The binder covers a patch on a response regulator from Aliikangiella. One target helix presents Ile11, Asn12, Arg14, Val15, Ala18, Tyr19 and Ala22, beside the loop from Pro106 to Asn108 and the helical Lys109. The patch is largely hydrophobic, with positive charges at its edges.

Target sequence: MHLLVADDNEINLRVACAYLKALGIPAESIHTASNGREATELCDQQDFDLIFMDIQMPEVDGIEATRQILKNKEIKPAIVALTANTSEEAEREYRKAGMQMVLHKPVNKSAFMSALKLAQTT

The starting design, a 79-residue minibinder, meets it with its first two helices and their connecting loop: MSIKEILEDINEDLDIIAEVALEIGYAAKDFEDHLYDVAERAYEYGGKAEAERLLERAEREYPEFAEVIRKQIDKVLNQ

The two are predicted to dock like this:
């Protein structure tokens, strides 16, 4: 129901929000963060069901943000990595941090749909 | 599900990308990866004919981005 999209690229945030709205997510259910610190701060103030987390963000990257969120939350969100890195080693690292799915940039509408379906079944 | 439904969805994705670009006012260069994704999918599911139809519609509806849209479709058509 409540989603967070964390990415330091404004274009990626806007396109992601537009795709999620096209998939039927209400605008008021979609929250955005422009960096890992903002993402963790938002998670401290409310619960999210699903988080789309860009890996490469300045200061607090997506992996560190994921670790902090999952450590601190009693009700744990599903966290999905957004990355340009296709290596198996990187994917293992993301999953070790607790991310449930990895989506490769550019992230299209069908990739967001797949993540939404996963969240609904878990 | 069907090829027709997939192609309709691809056309919708083009409209979403173009409308975001118009709203933000950024240059079409910043959307090239997203536009290439749409063009490649149109060719994959509908071949040359559907990629050409997508270009013709996009040029008509989004003249501000026609050149960069044509560039991505031409890349897909010419390998």
């Amino acid at each position: 129901m409540h989603l967070l999209v964390a990415d330091d690229n404004e274009i990626n945030l806007r396109v992601a929000c537009a795709y999620l709205k096209a998939l039927g997510i209400p605008a008021e259910s979609i929250h955005t963060a422009s960096n890992g610190r903002e993402a963790t701060e938002l998670c401290d103030q409310q619960d999210f069901d699903l988080i789309f987390m860009d890996i490469q963000m300045p200061e607090v990257d997506g992996i560190e943000a994921t670790r902090q969120i999952l450590k601190n939350k009693e009700i744990k969100p599903a966290i999905v990595a957004l990355t340009a890195n296709t290596s198996e080693e990187a994917e293992r690292e993301y999953r070790k941090a607790g991310m449930q799915m990895v989506l490769h940039k550019p992230v299209n509408k069908s990739a967001f749909m797949s993540a939404l379906k996963l969240a609904q079944t878990t | 599900m069907s090829i027709k439904e997939i192609l309709e969805d691809i056309n919708e994705d083009l409209d979403i990308i173009a409308e975001v670009a118009l709203e933000i006012g950024y240059a079409a260069k910043d959307f090239e990866d997203h536009l290439y994704d749409v063009a490649e999918r149109a060719y994959e599911y509908g071949g040359k004919a559907e990629a050409e139809r997508l270009l013709e519609r996009a040029e008509r509806e989004y003249p501000e981005f026609a050149e960069v849209i044509r560039k991505q479709i031409d890349k897909v058509l010419n390998q």

Structures and outcomes alike are computed rather than measured, with each effect resting on how a predicted interface is rated.

## Mutant 1: D9E and I16V

On the binder's first helix, Asp9 forms a salt bridge with the target's Lys109, and Ile16 rests against the target's Ala18 and Tyr19. Grafting D9E and I16V onto the starting design greatly loosens its predicted grip. Glu9 only grazes Lys109, and the smaller Val16 loses Ala18. Either loss could be responsible.

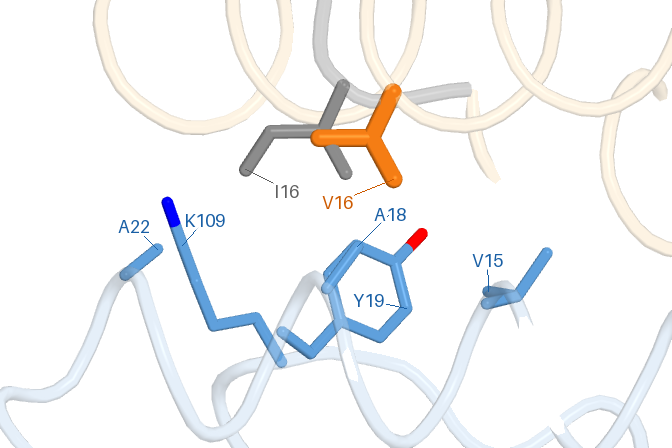
I16V near target Ala18 and Tyr19, with the old side chain gray, the new one orange and target residues blue. In every panel, a dashed line is a polar contact in that particular model; some don't hold up in repeat predictions, and the text doesn't count them.

## Mutant 2: I17L

Now consider I17L, where the first helix's Ile17 only brushes the target's Tyr19. The mutation is predicted to help binding. Leu17 settles against both Val15 and Tyr19, probably because branching farther from the backbone lets it reach this hydrophobic surface. This becomes the working design.

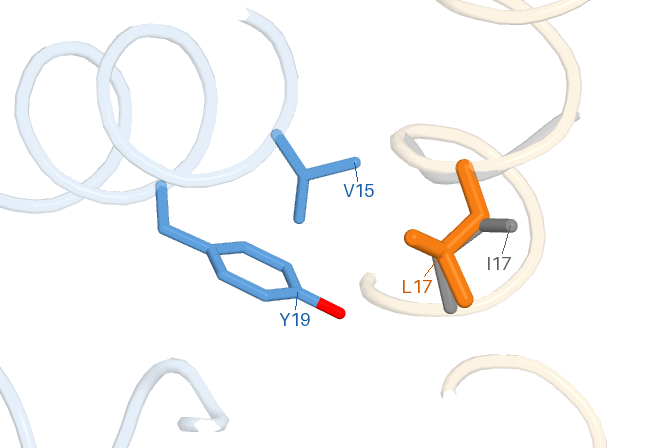
I17L with target Val15 and Tyr19.

## Mutant 3: E12K and I16M

The binder's Glu12, also on the first helix, pairs with the target's Lys109, while Ile16 covers Ala18 and Tyr19. Next to the working design, the E12K/I16M mutant is expected to bind worse. Met16 keeps both partners, but Lys12 finds no steady contact, and the binder's Asp13 no longer lies against Lys109. Charge repulsion is plausible, though methionine may contribute.

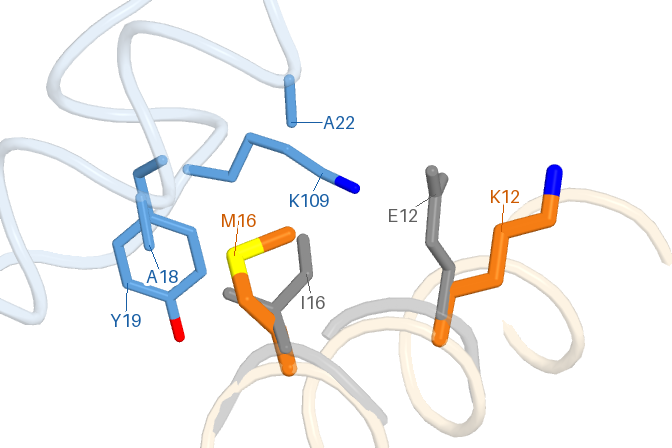
I16M and E12K with target Ala18, Tyr19, Ala22 and Lys109.

## Mutant 4: D9L and I16L

These mutations replace the binder's Asp9, paired with Lys109, and Ile16, lying on Ala18 and Tyr19. In silico, they should leave affinity about the same. Leu9 scarcely reaches Lys109, and Leu16 retains only Tyr19, so neither the Asp9 bridge nor the Ala18 contact looks indispensable. The working design stays.

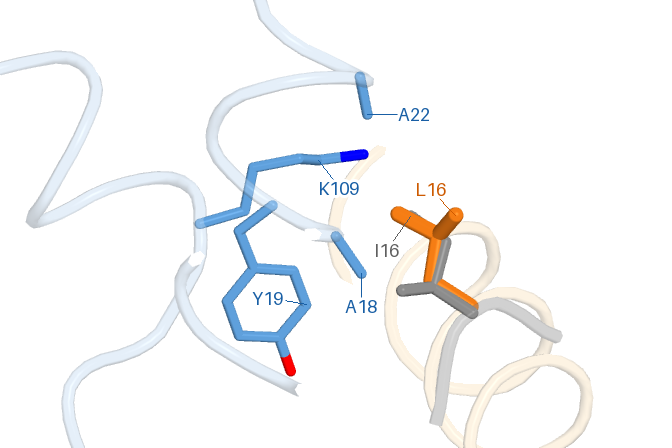
I16L with target Ala18, Tyr19, Ala22 and Lys109.

## Mutant 5: E12K and F31N

The binder's Glu12 bridges to Lys109, and Phe31, on its second helix, covers the target's Ile11 and Val15. Predicted affinity for the E12K/F31N mutant falls sharply. No reliable bound arrangement emerges, so there are no new contacts to read. Charge reversal and the loss of a hydrophobic ring could both matter.

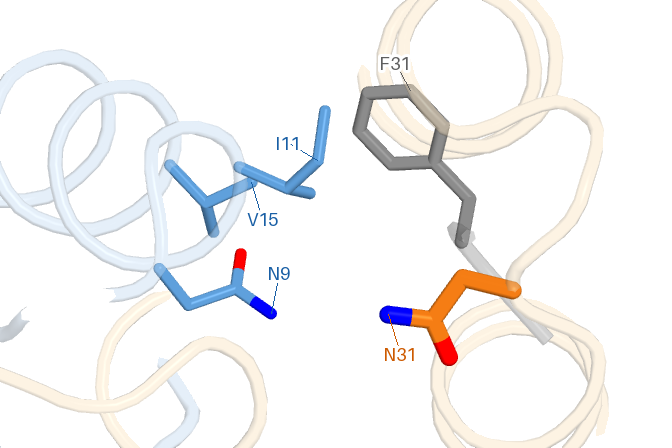
F31N laid onto the earlier design's pose, with target Asn9, Ile11 and Val15.

## Mutant 6: I16M and D30V

The binder's Ile16 contacts Ala18 and Tyr19, and Asp30, on the second helix, leans on Ile11. Adding I16M and D30V greatly weakens the modelled grip, leaving the binder's placement uncertain. Valine might seem a natural neighbor for Ile11, but it suits helices poorly; its effect cannot be separated from methionine's.

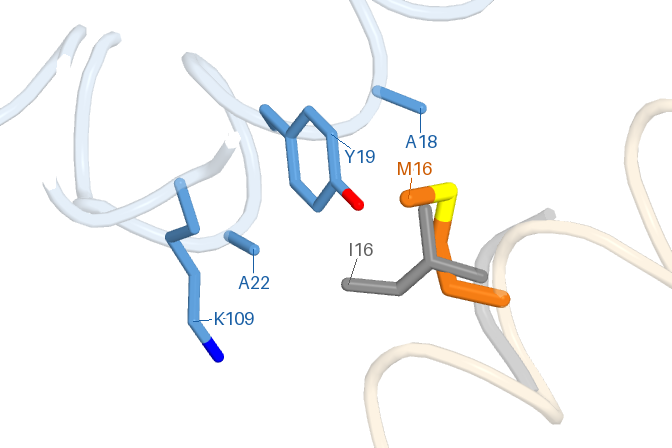
I16M with target Ala18, Tyr19, Ala22 and Lys109.

## Mutant 7: L17D

Take L17D, which replaces the leucine lying against the target's Val15 and Tyr19. It is predicted to hurt binding badly, and no convincing complex forms. The likely cost is burying a carboxylate, stripped of water, where a hydrocarbon fitted.

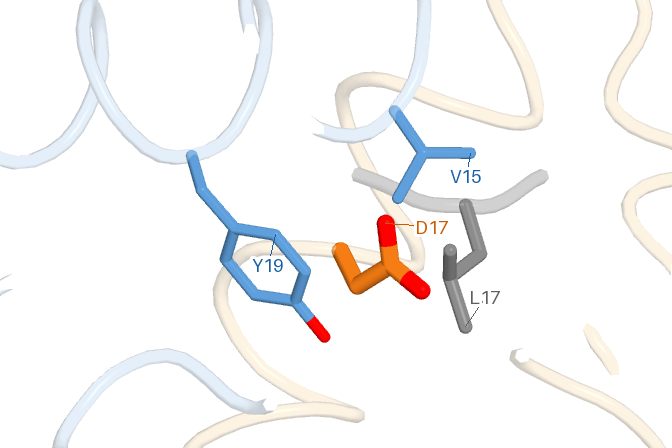
L17D with target Val15 and Tyr19.

## Mutant 8: V20W

Val20, on the binder's first helix, touches the target's Arg14. Compared with the working design, V20W is expected to bind worse. Trp20 reaches Arg14, Val15 and Ala18, and the binder's Ile16 gains Ala22 and Lys109. On the second helix, Asp33 leaves Pro106, and Asp37 shifts its packing from Asn108 to Pro106. The bulky ring may be nudging the binder out of position.

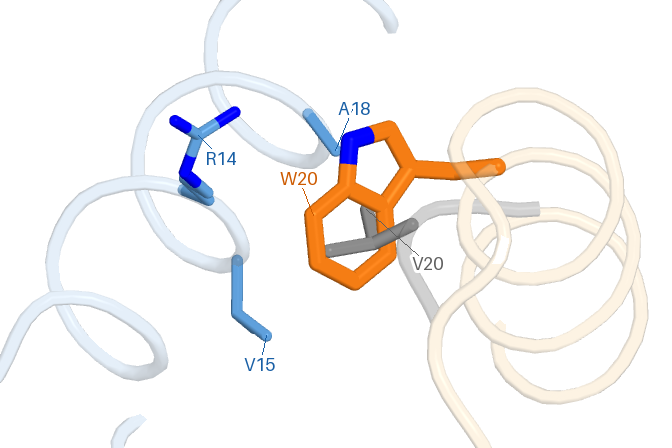
V20W with target Arg14, Val15 and Ala18.

## Mutant 9: I16M and L17N

The binder's Ile16 and Leu17 together cover Val15, Ala18 and Tyr19. By computation, I16M with L17N should lower affinity greatly. The complex has no dependable geometry. A polar residue at 17 is the natural suspect, given L17D, although Met16 is not cleared.

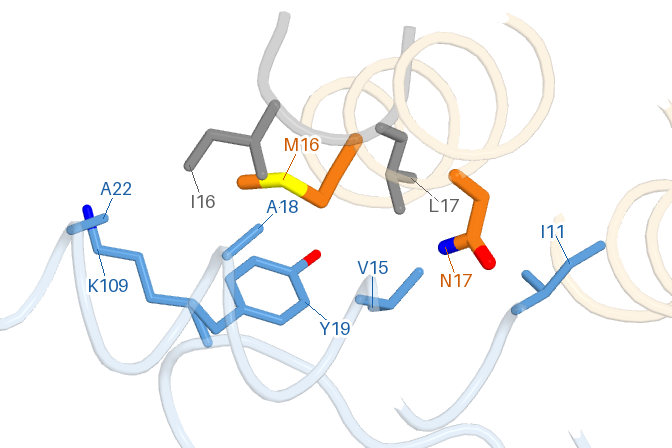
I16M and L17N with target Ile11, Val15, Ala18, Tyr19, Ala22 and Lys109.

## Mutant 10: I24E and Y26E

Ile24, late in the binder's first helix, touches Ile11 and Arg14; the loop's Tyr26 touches Ile11 and hydrogen-bonds to the target's Glu10. Predicted affinity for the I24E/Y26E mutant goes up. Glu24 lies along Arg14 and forms a salt bridge with it, while Glu26 has no steady partner. Elsewhere, Ile16 gains Lys109 and Asp37 loses its packing against Asn108. Charge pairing probably helps, and both mutations join the working design.

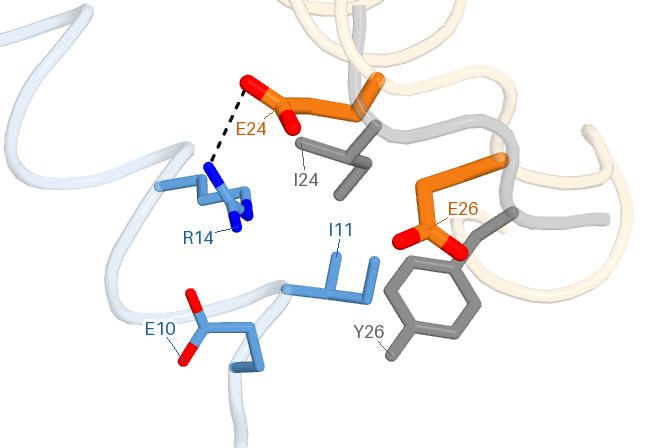
I24E and Y26E with target Glu10, Ile11 and Arg14.

## Mutant 11: D9E

The binder's Asp9 still bridges to Lys109. Introducing D9E alone leaves the predicted grip essentially unchanged. Glu9 merely skims Lys109 and Met113, while the binder's Glu26 picks up a bridge to Arg14. This points toward I16V as the problem in the first mutant, although the background differs. Asp9 is retained.

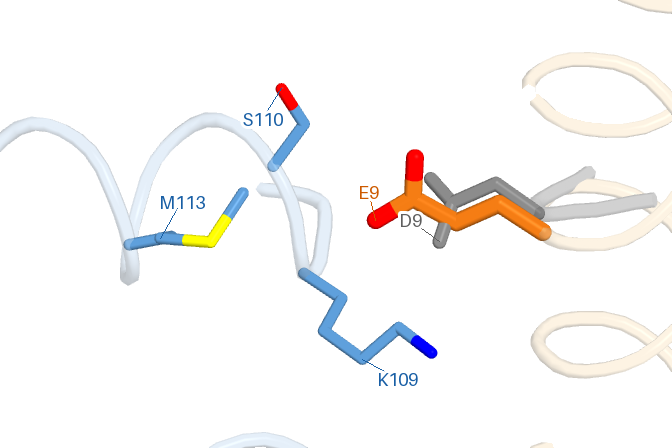
D9E with target Lys109, Ser110 and Met113.

## Mutant 12: E32A and F65M

Consider E32A on the binder's second helix and F65M on its fourth, where neither original residue steadily touches the target. Together they are predicted to help binding. The replacements make no steady contact either, though Glu26 bridges to Arg14 and Asp33 eases off Pro106. That bridge also appeared with D9E, without benefit, so the contacts don't explain the gain. Both mutations are carried forward.

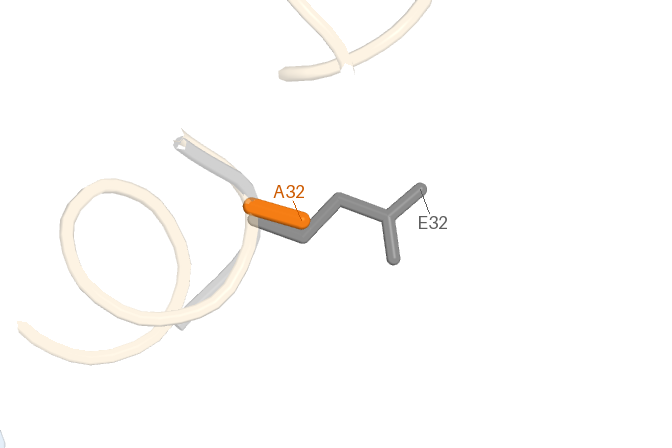
E32A, with no target residue close enough to be drawn.

## Mutant 13: E24V

The binder's Glu24 lies along Arg14 and pairs with its charge. Against the working design, E24V is modelled to bind worse. Val24 still touches Arg14 but cannot form a salt bridge. Glu26 loses its bridge too, Ile16 leaves Lys109, and Asp30 leaves Ile11. The acid at 24 apparently helps seat the whole binder.

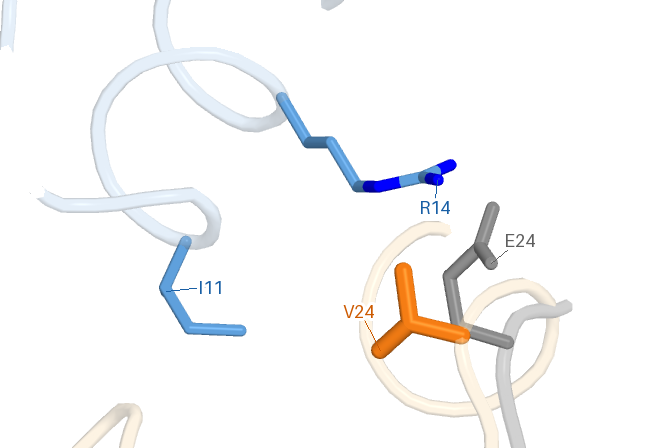
E24V with target Ile11 and Arg14.

## Mutant 14: D13E and D37Y

On the binder's first helix, Asp13 lies against Tyr19 and Lys109, bridging to the latter; on the second, Asp37 touches Pro106 and hydrogen-bonds to Asn108. In silico, D13E with D37Y should lower affinity. Glu13 trades the salt bridge for a hydrogen bond to the Lys109 backbone, and Tyr37 touches Pro106 and Asn108 without hydrogen bonding. The binder's Ile16, Val20 and Arg41 also lose contacts, suggesting that the larger side chains disturb the fit.

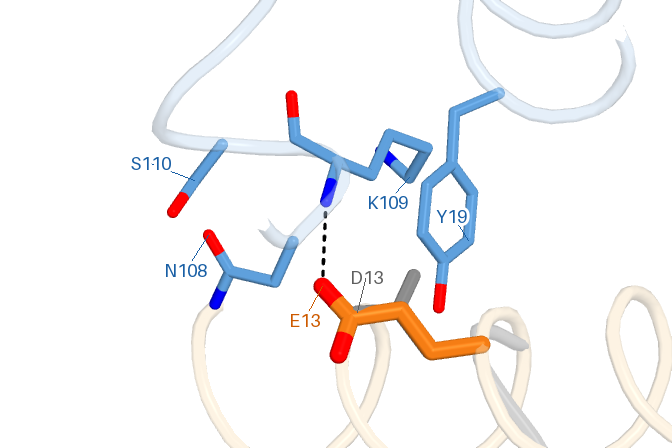
D13E with target Tyr19, Asn108, Lys109 and Ser110.

## Mutant 15: V20Y and D33F

The binder's Val20 contacts Arg14, and Asp33 only grazes Pro106. Predicted affinity for the V20Y/D33F mutant drops steeply. Tyr20 hydrogen-bonds to Arg14, and Phe33 meets the target's Lys105 and Pro106, but Glu24 loses Arg14 altogether. As with tryptophan, a large ring at 20 may disrupt better interactions, though Phe33 could share the blame.

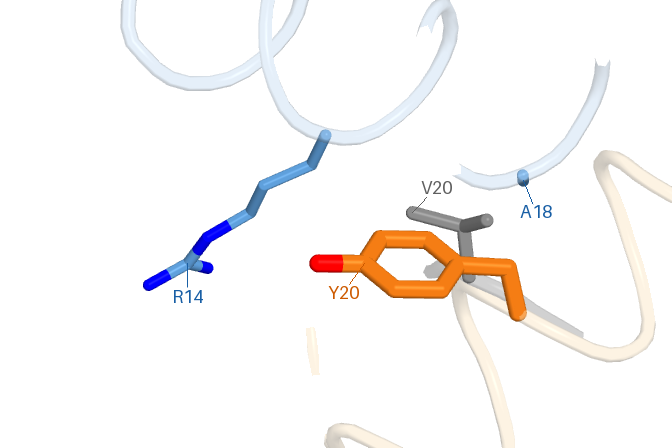
V20Y with target Arg14 and Ala18.

## Mutant 16: L17F and E24L

The binder's Leu17 sits against Val15 and Tyr19, and Glu24 pairs with Arg14. Grafting on L17F and E24L greatly loosens the predicted grip, and the binder cannot be placed with confidence. Leucine cannot supply the salt bridge, and phenylalanine may be too big for its site.

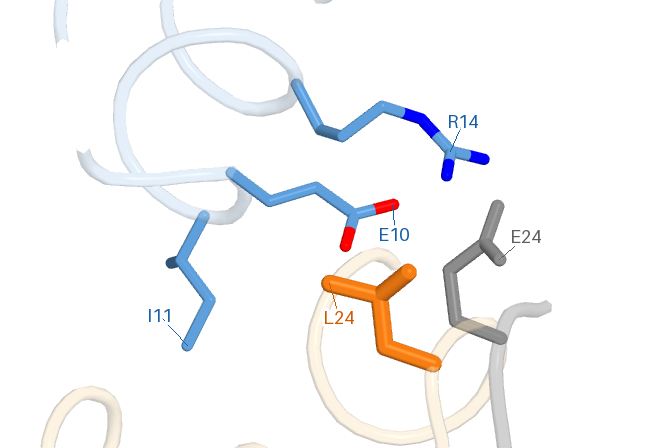
E24L with target Glu10, Ile11 and Arg14.

## Mutant 17: E12Y and I16V

Turn to E12Y and I16V, where the binder's Glu12 bridges to Lys109 and Ile16 touches Ala18, Tyr19 and Lys109. The pair is predicted to hurt binding severely. Tyr12 lies against Tyr19 and Lys109, while Val16 keeps only Tyr19. Asp13 exchanges its salt bridge for hydrogen bonds, and Leu17 loses Tyr19. Weaker charge pairing and thinner hydrophobic cover probably both count.

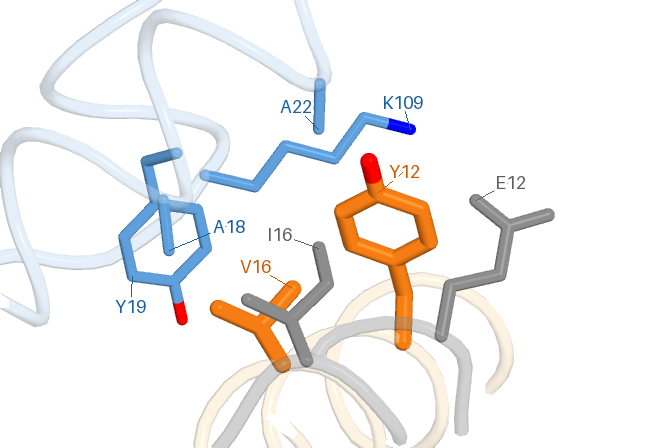
I16V and E12Y with target Ala18, Tyr19, Ala22 and Lys109.

## Mutant 18: D13F and E24K

The binder's Asp13 and Glu24 pair with Lys109 and Arg14, respectively. Beside the working design, the D13F/E24K mutant is expected to bind far worse. No trustworthy complex emerges, plausibly because acids are lost at both ends of the patch and Lys24 would repel Arg14.

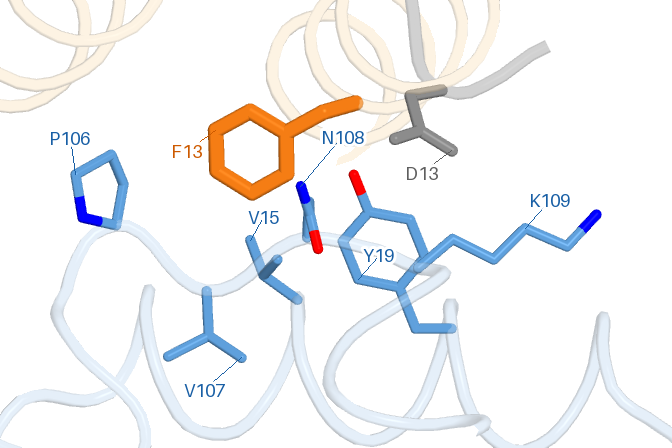
D13F with target Val15, Tyr19, Pro106, Val107, Asn108 and Lys109.

## Mutant 19: D13A and F31H

The binder's Asp13 engages Tyr19 and Lys109, while Phe31 covers Ile11 and Val15. By computation, D13A with F31H should lower affinity greatly. The bound arrangement is again unresolved. Alanine cannot pair with lysine, and histidine is more polar than phenylalanine, so either may be responsible.

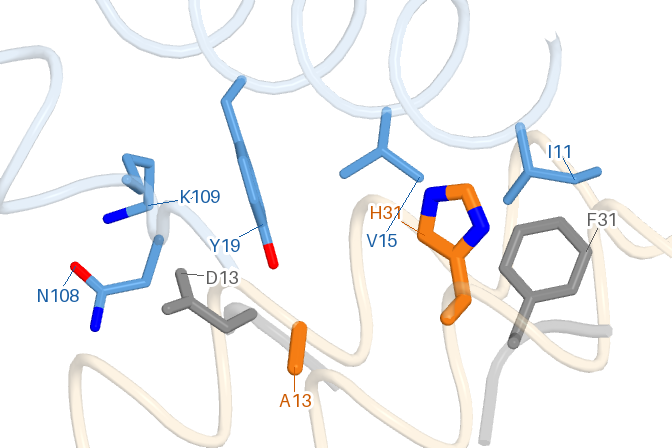
D13A and F31H laid onto the earlier design's pose, with target Ile11, Val15, Tyr19, Asn108 and Lys109.

## What the predictions favor

The best design is mutant 12, carrying I17L, I24E, Y26E, E32A and F65M. Its interface is confidently modelled, and it is predicted to bind far better than the start.

Final sequence: MSIKEILEDINEDLDILAEVALEEGEAAKDFADHLYDVAERAYEYGGKAEAERLLERAEREYPEMAEVIRKQIDKVLNQ

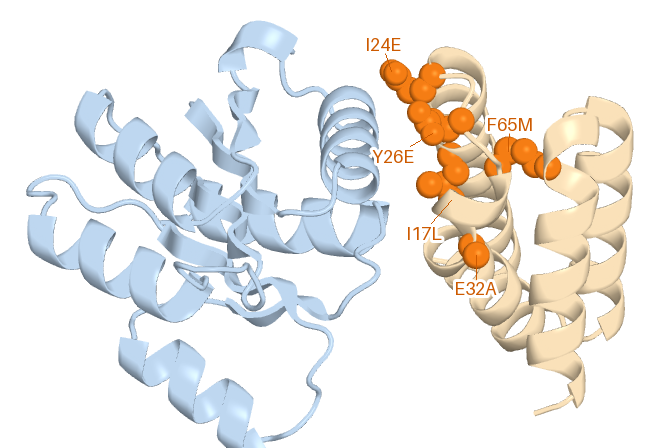
The final complex, with the target pale blue, the binder pale orange and side chains that differ from the start as orange spheres.

The predictions favor a hydrophobic center flanked by acids. In the center, the binder's Leu17 fits the target's Val15 and Tyr19, Ile16 covers Ala18 and Tyr19, and Phe31 covers Ile11 and Val15. Leucine appears tolerable at 16, and a compact valine suits 20.

At one edge, the binder's Glu24, joined by Glu26, pairs with the target's Arg14. At the other, Glu12 and Asp13 pair with Lys109, while Asp9 is more negotiable. His34 and Asp37 supply hydrogen bonds to the target's Asn12 and Asn108, though His34 is untested.

The predictions argue against polar residues at 17 or 31, valine or methionine at 16, large rings at 20, and removing or reversing the charges at 12, 13 and 24. The evidence is cleanest at 17, 20 and 24, where single mutations isolate the effect; the rest depends on paired changes. Extra contacts appear to be a poor trade when they displace these hydrophobic fits and salt bridges.